Biochemist: One arginine on a target helix seems to sit at the heart of this site. Which parts of the nanobody meet it? The target is the Lon proteolytic domain-containing protein from Chlorellaceae, perhaps a single domain of it. Both chains are numbered sequentially from their first residue.
Target: MPAGGVPKDGPSAGVTLAVALVSLFTGRCVRADTALTGELTLRGLVLPVGGVKEKVLAAKAAGMRQVILPSRNLKDVEMELTEEEKMGIILTPAERLDQVLRAAFDPPIGLIPAEVGYPVARL
Starting nanobody: QVQLQESGGGLVQAGGSLRLSCAASGRTFSNYSMGWFRQAPGKEREFVAAISWSGGITYDADSVKGRFAISRDNAKNTVYLQMNSLKPEDTAVYYCAAARRNILGFTRSFYKYWGQGTQVTVSS

Structural biologist: That arginine is R102. In the starting model, the binder's Y59 (CDR2) and F106 (CDR3) pack on it, D62 (framework) forms a salt bridge with it, and D60's backbone hydrogen-bonds to it. Nearby, I103 and F110 in CDR3 pack on the target's L74 and P93, N102 and L104 pair backbone to backbone with its L91, and I57 in CDR2 packs on its Q66 and I90. The poses and the verdicts on binding alike are computed; nothing here has been measured.

Biochemist: Trial 1 makes three CDR3 mutations: I to S at position 103, L to I at 104 and F to T at 106. I'm worried they might wreck binding. Should I be?

Structural biologist: Yes, binding is predicted to worsen greatly. I103 packs on the target's L74 and P93, L104 on I90, and F106 on T92, Q99 and R102. The variant gives no pose worth trusting, so its new contacts can't be read. Small, polar S and T probably cover less greasy surface, but the trio can't be untangled. The working design stays.

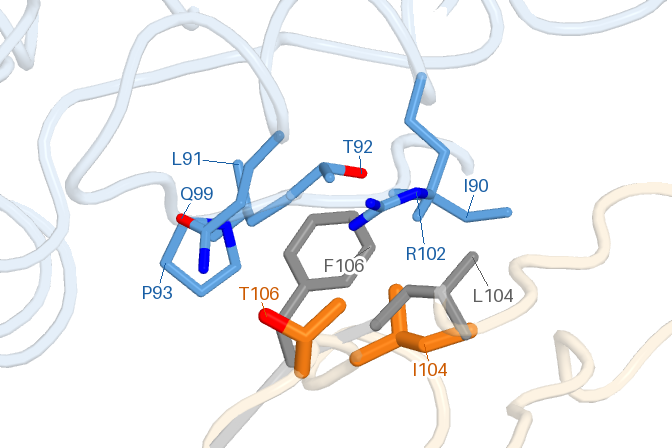
F106T and L104I laid onto the earlier pose near the target's I90, P93 and R102, with old side chains gray, new ones orange and target residues blue. Dashes in these pictures mark polar contacts in a single prediction; the text counts only contacts that most of the models share.

Biochemist: Trial 2 is F to R at position 106, in CDR3. I only have budget for variants that improve binding. Does it qualify?

Structural biologist: It doesn't; predicted binding goes down. F106 packs on the target's T92, Q99 and R102. R106 instead hydrogen-bonds to the backbone of P93 and Q99, and I103 loses its packing on P93. A likely reason is that a positive side chain suits a spot beside R102 poorly. The working design keeps F106.

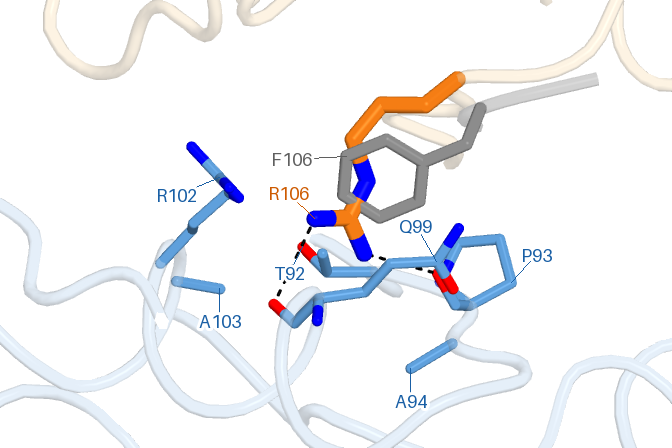
F106R beside the target's P93, Q99 and R102.

Biochemist: Trial 3 is Y to M at position 59, in CDR2. Does it leave binding unchanged?

Structural biologist: Yes, about unchanged, by prediction. Y59 hydrogen-bonds to the target's Q66 and packs on T92, R102 and A103; M59 keeps only the packing on T92 and A103. Greasy contact may be most of what this position supplies. With no gain, Y59 stays.

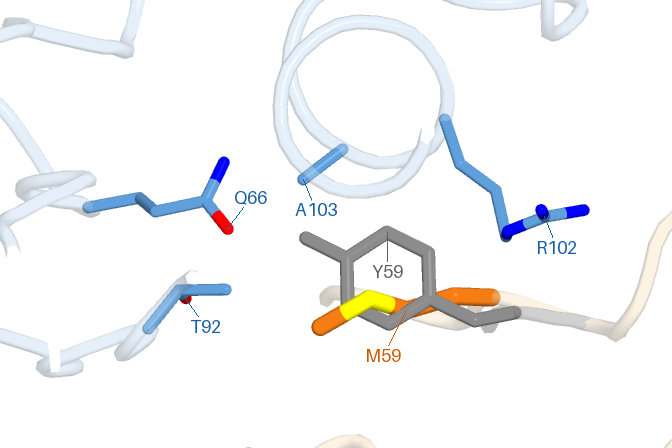
Y59M beside the target's Q66, T92, R102 and A103.

Biochemist: Trial 4 is F to W at position 106. Would you be able to tell me whether it damages the interface?

Structural biologist: Yes, binding likely suffers in the model. W106 packs on the target's T92, A94, Q99 and A103 and hydrogen-bonds to Q99, but no longer packs on R102. Elsewhere, Y59 gains a hydrogen bond to T92 and R100 a salt bridge with E83. On paper that looks richer, so the contacts don't explain the drop; the larger ring may simply fit less well. F106 stays.

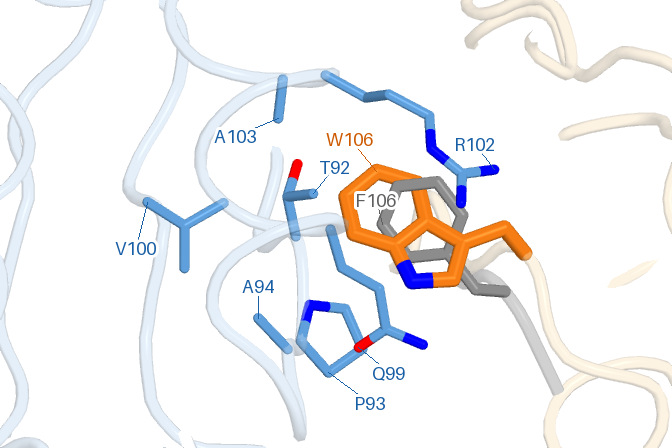
F106W beside the target's T92, A94, Q99 and A103.

Biochemist: Trial 5 combines I to Y at position 57 in CDR2 with R to S at 100 and T to E at 107, both in CDR3. Does it leave binding intact?

Structural biologist: Yes, and it is predicted to improve it. Y57 keeps the packing on the target's Q66 and I90, adds R31 and D33, and hydrogen-bonds to D33. S100 gives up a salt bridge with E78, along with R100's closeness to the like-charged K86. E107 forms a salt bridge with R96 and a hydrogen bond to Q99, despite sitting near the negative E95. Y57's added polar reach may help, but no single mutation can claim the gain. All three carry forward.

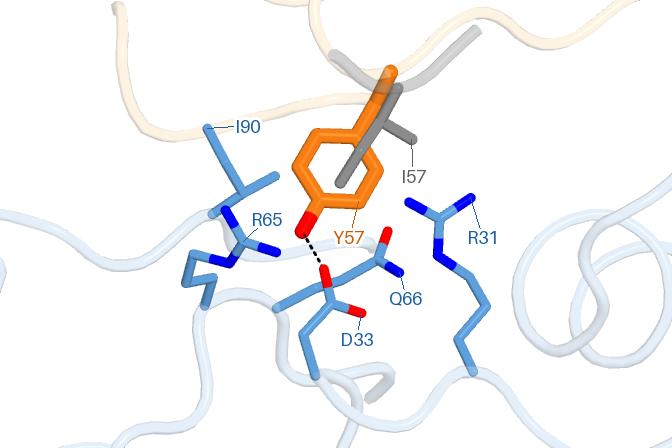
I57Y beside the target's R31, D33, Q66 and I90.

Biochemist: Trial 6 adds Y to L at position 59 in CDR2, plus I to V at 103 and R to E at 108 in CDR3. How does it compare with the working design?

Structural biologist: It probably outperforms it. L59 packs on the target's T92 and A103, dropping the hydrogen bond to Q66. V103 still packs on L74 and P93, and position 108 has no steady contact before or after. S52 now packs on I90, while E107 loses its salt bridge with R96 and F106 its packing on T92. The credit can't be divided, though greasy L and V plausibly suit these surfaces. All three mutations join the working design.

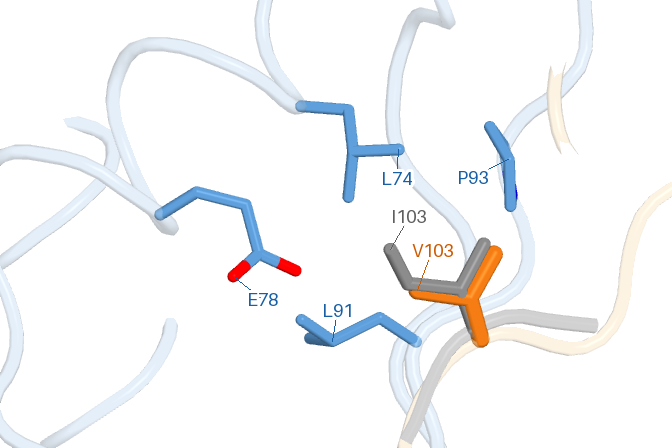
I103V beside the target's L74 and P93.

Biochemist: Trial 7 is S to E at position 109, in CDR3. I'm worried it might wreck binding. Should I be?

Structural biologist: No, it seems to leave predicted binding alone. S109 has no steady target contact, and E109 merely comes near the target's E95. Two negative charges offer no attraction, which fits the lack of gain. S109 stays.

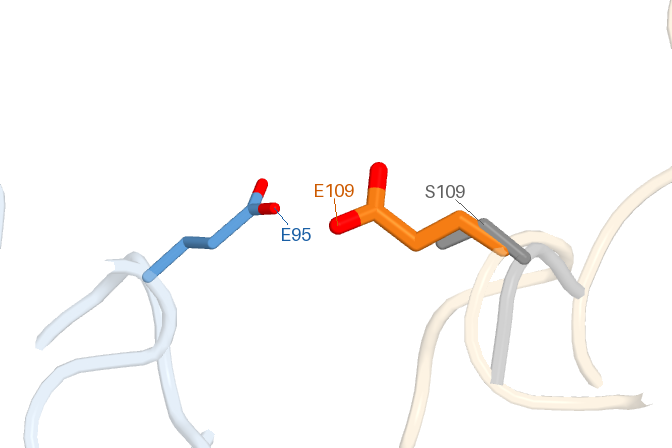
S109E beside the target's E95.

Biochemist: Trial 8 changes CDR3 at three places: N to R at position 102, L to G at 104 and F to H at 110. I can only afford improvements. Does it qualify?

Structural biologist: It doesn't; binding is predicted to fall sharply. N102's side chain hydrogen-bonds to the backbone of the target's K86 and I89, L104 packs on I90, and F110 packs on L74 and P93. The variant has no dependable pose. R102 would bring positive charge towards K86, and G104 has no side chain to pack, but which matters most is unknown. The working design is kept.

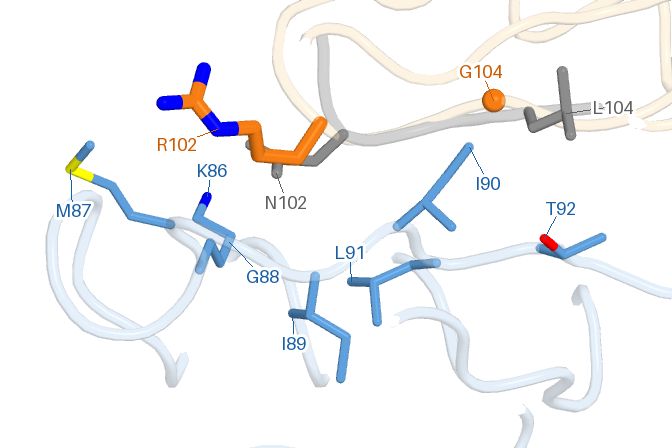
N102R and L104G beside the target's K86, I89, I90 and L91.

Biochemist: Trial 9 is Y to W at position 57 in CDR2, with F to R at 106 and E to L at 107 in CDR3. Does binding stay unchanged?

Structural biologist: No, it goes down, and by a large predicted margin. Y57 packs on the target's R31, D33, R65, Q66 and I90 and hydrogen-bonds to D33; F106 packs on Q99 and R102; E107 packs on E95. None of these can be traced in the variant, whose pose is unreliable. R106 again puts positive charge near R102, a plausible but unproven culprit within the trio. Nothing carries forward.

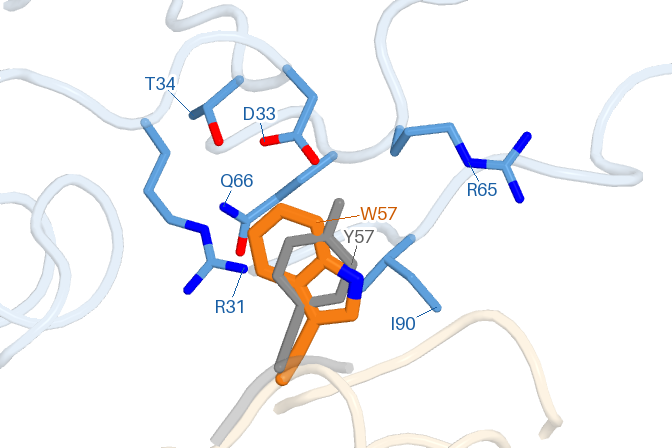
Y57W beside the target's R31, D33, Q66 and I90.

Biochemist: Trial 10 is Y to R at position 57, with R to Q at 101 and F to L at 106 in CDR3. Does this damage the interface?

Structural biologist: Yes, binding likely suffers badly, and the model finds no convincing pose. Y57 and F106 hold the contacts just described, while R101 only grazes the target's I90. R57 would sit among R31 and R65, so repulsion is a fair suspicion, and L106 lacks an aromatic ring. The mutations came together, so neither is proven guilty. The working design stands.

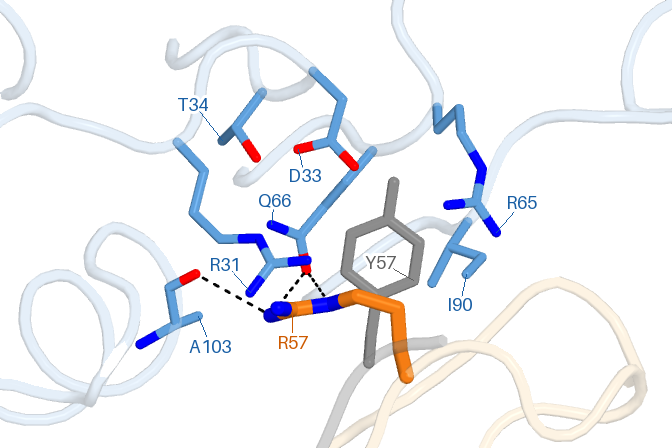
Y57R beside the target's R31, D33, R65 and Q66.

Biochemist: Trial 11 puts three mutations in CDR3: N to Y at position 102, G to L at 105 and F to Y at 110. Is binding left intact?

Structural biologist: No, the prediction is severe impairment, again without a credible pose. N102 hydrogen-bonds to the backbone of the target's K86 and I89, G105 makes only slight contact with P93, and F110 packs on L74 and P93. Bulky Y102 may not replace compact N102, but the trio hides each mutation's share. All three are dropped.

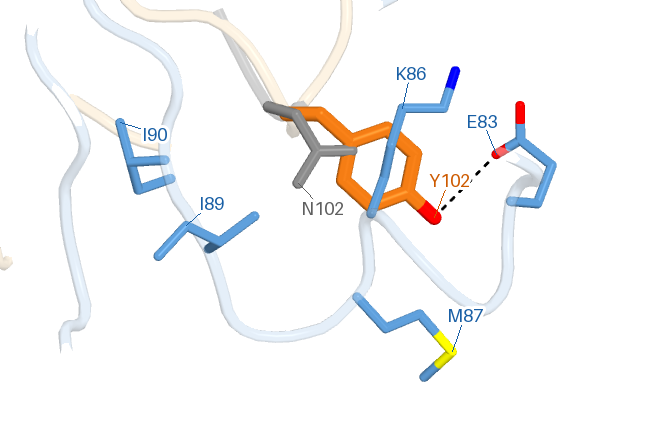
N102Y beside the target's K86, I89 and I90.

Biochemist: Trial 12 is G to M at position 56 in CDR2, with F to W at both 106 and 110 in CDR3. How does it measure up to the working design?

Structural biologist: It probably underperforms it by a wide margin. G56's backbone hydrogen bond to the target's R31 disappears. W106 still packs on Q99 and R102 and W110 on L74 and P93, yet S52 and L104 both lose their packing on I90. Added bulk may disturb the fit, though the source of the trouble can't be isolated. The working design is unchanged.

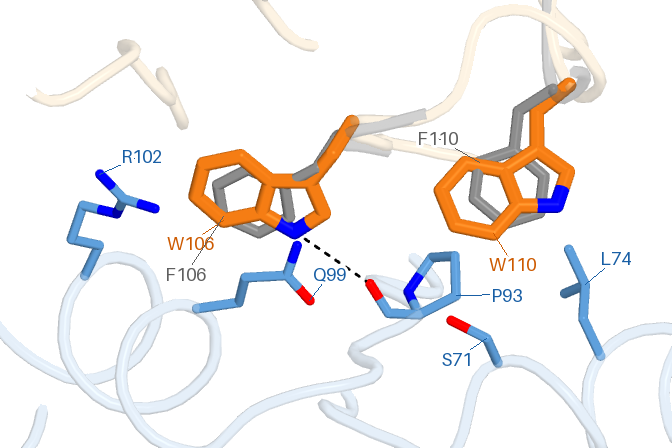
F106W and F110W beside the target's L74, P93, Q99 and R102.

Biochemist: Trial 13 is Y to F at position 57 and L to G at 59, both in CDR2, with F to Y at 106 in CDR3. Should I worry about binding?

Structural biologist: Yes, it is predicted to worsen. F57 keeps Y57's packing but loses the hydrogen bond to the target's D33. G59 gives up the packing on T92 and A103, and Y106 packs on T92, Q99, R102 and A103. L104 and E107 also lose packing, on I90 and E95. Losing L59's greasy side chain is one plausible cause among three. None is kept.

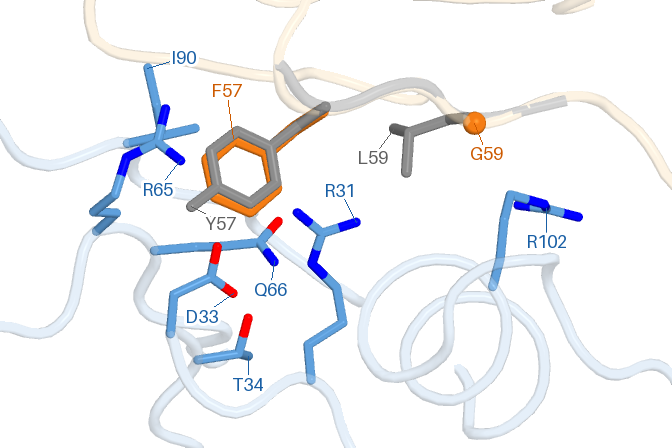
Y57F and L59G beside the target's D33, Q66, I90 and R102.

Biochemist: Trial 14 is L to V at position 59. Does it earn a place in a budget reserved for improvements?

Structural biologist: It doesn't; predicted binding is flat. L59 packs on the target's T92 and A103, V59 on A103 alone. V is smaller but still greasy, which may be why little changes. L59 stays.

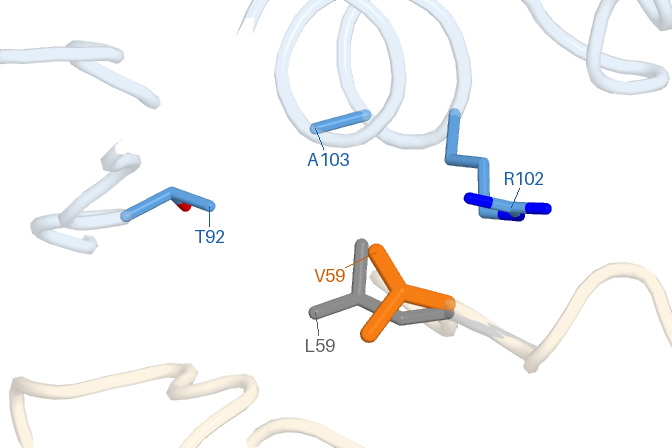
L59V beside the target's T92, R102 and A103.

Biochemist: Trial 15 changes CDR2 at three places: S to R at position 52, G to H at 56 and Y to F at 57. Does binding hold steady?

Structural biologist: No, it drops heavily in the prediction, and no pose can be relied on. S52 packs on the target's I90, G56's backbone hydrogen-bonds to R31, and Y57 hydrogen-bonds to D33. Charged R52 seems a poor partner for greasy I90, but the blame can't be assigned. The working design remains.

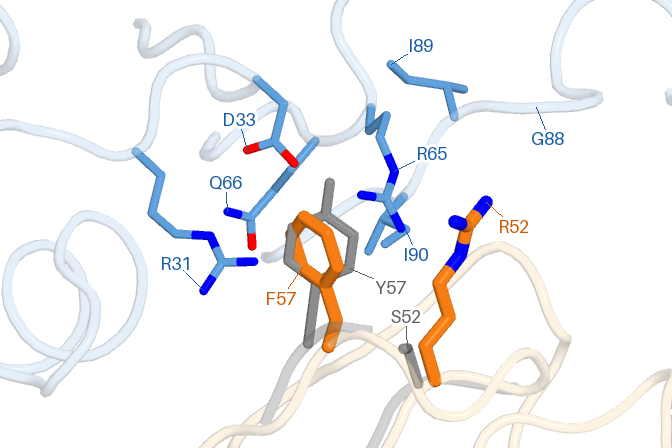
Y57F and S52R beside the target's R31, D33, Q66 and I90.

Biochemist: Trial 16 is G to P at position 105, in CDR3. Does it harm the interface?

Structural biologist: No, it likely benefits binding, by prediction. G105 just touches the target's P93, whereas P105 packs on it. E107 also gains a hydrogen bond to S71, and F110 packs on S71. Proline's greasy ring offers P93 a surface that glycine lacks, a reasonable explanation for this single mutation. P105 carries forward.

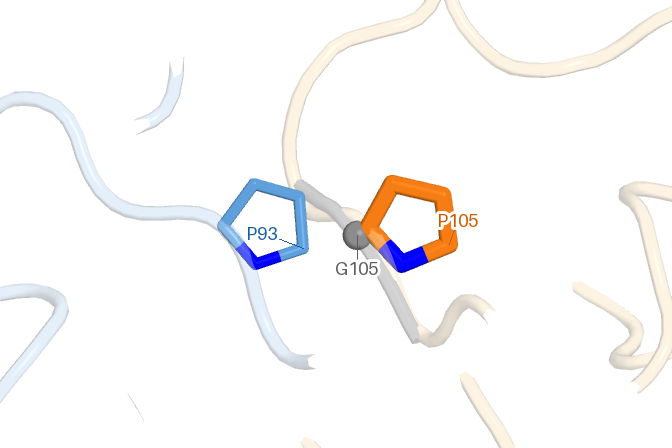
G105P beside the target's P93.

Biochemist: Trial 17 is Y to R at position 57 in CDR2, with L to F at 104 and F to I at 110 in CDR3. Does binding survive intact?

Structural biologist: No, it is predicted to be greatly impaired. R57 forms a salt bridge with the target's D33 but crowds the like-charged R31 and loses the packing on Q66 and I90. F104 packs on I90 and keeps its backbone pairing with L91; I110 loses S71 but keeps L74 and P93. G56's backbone hydrogen bond to R31 also goes. Repulsion at R31 may contribute, but the three can't be separated. The working design is left as it was.

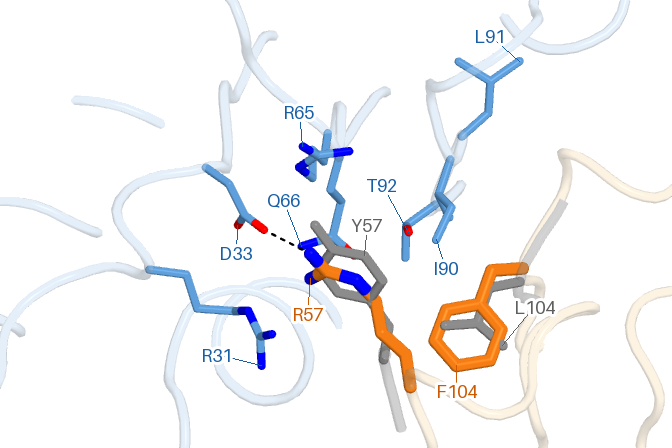
Y57R and L104F beside the target's R31, D33, I90 and L91.

Biochemist: Which design finishes best, then?

Structural biologist: The one from trial 16, predicted to bind far better than the start. It carries I57Y, Y59L, R100S, I103V, G105P, T107E and R108E.
Final nanobody: QVQLQESGGGLVQAGGSLRLSCAASGRTFSNYSMGWFRQAPGKEREFVAAISWSGGYTLDADSVKGRFAISRDNAKNTVYLQMNSLKPEDTAVYYCAAASRNVLPFEESFYKYWGQGTQVTVSS

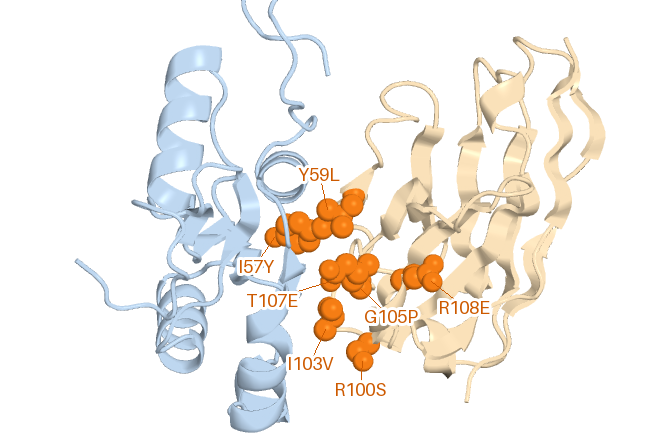
The whole final complex, target pale blue and binder pale orange, with the side chains that differ from the start as orange spheres.

Biochemist: So what does this target want from a binder?

Structural biologist: The predictions favor a greasy CDR3 ridge against L74 and P93: I or V at 103, P at 105 and F at 110. Every replacement tried at 110 came in a losing trio, so F there is a cautious choice. At 106 the case is firmer: F packs on Q99 and R102, and R and W each did worse alone.

In CDR2, the predictions favor Y at 57, which combines packing with a hydrogen bond to D33, though its rivals were only tested in company. Position 59 wants a greasy side chain but is forgiving about which: M matched Y, and V matched L. Keeping G56, N102 and L104 also looks prudent, as the changes there all fell in heavily losing groups.

What to avoid is positive charge near R31 and R102, and trading away greasy packing on I90 or P93. E at 107 is compatible with the best design despite nearby E95, but its own contribution was never isolated.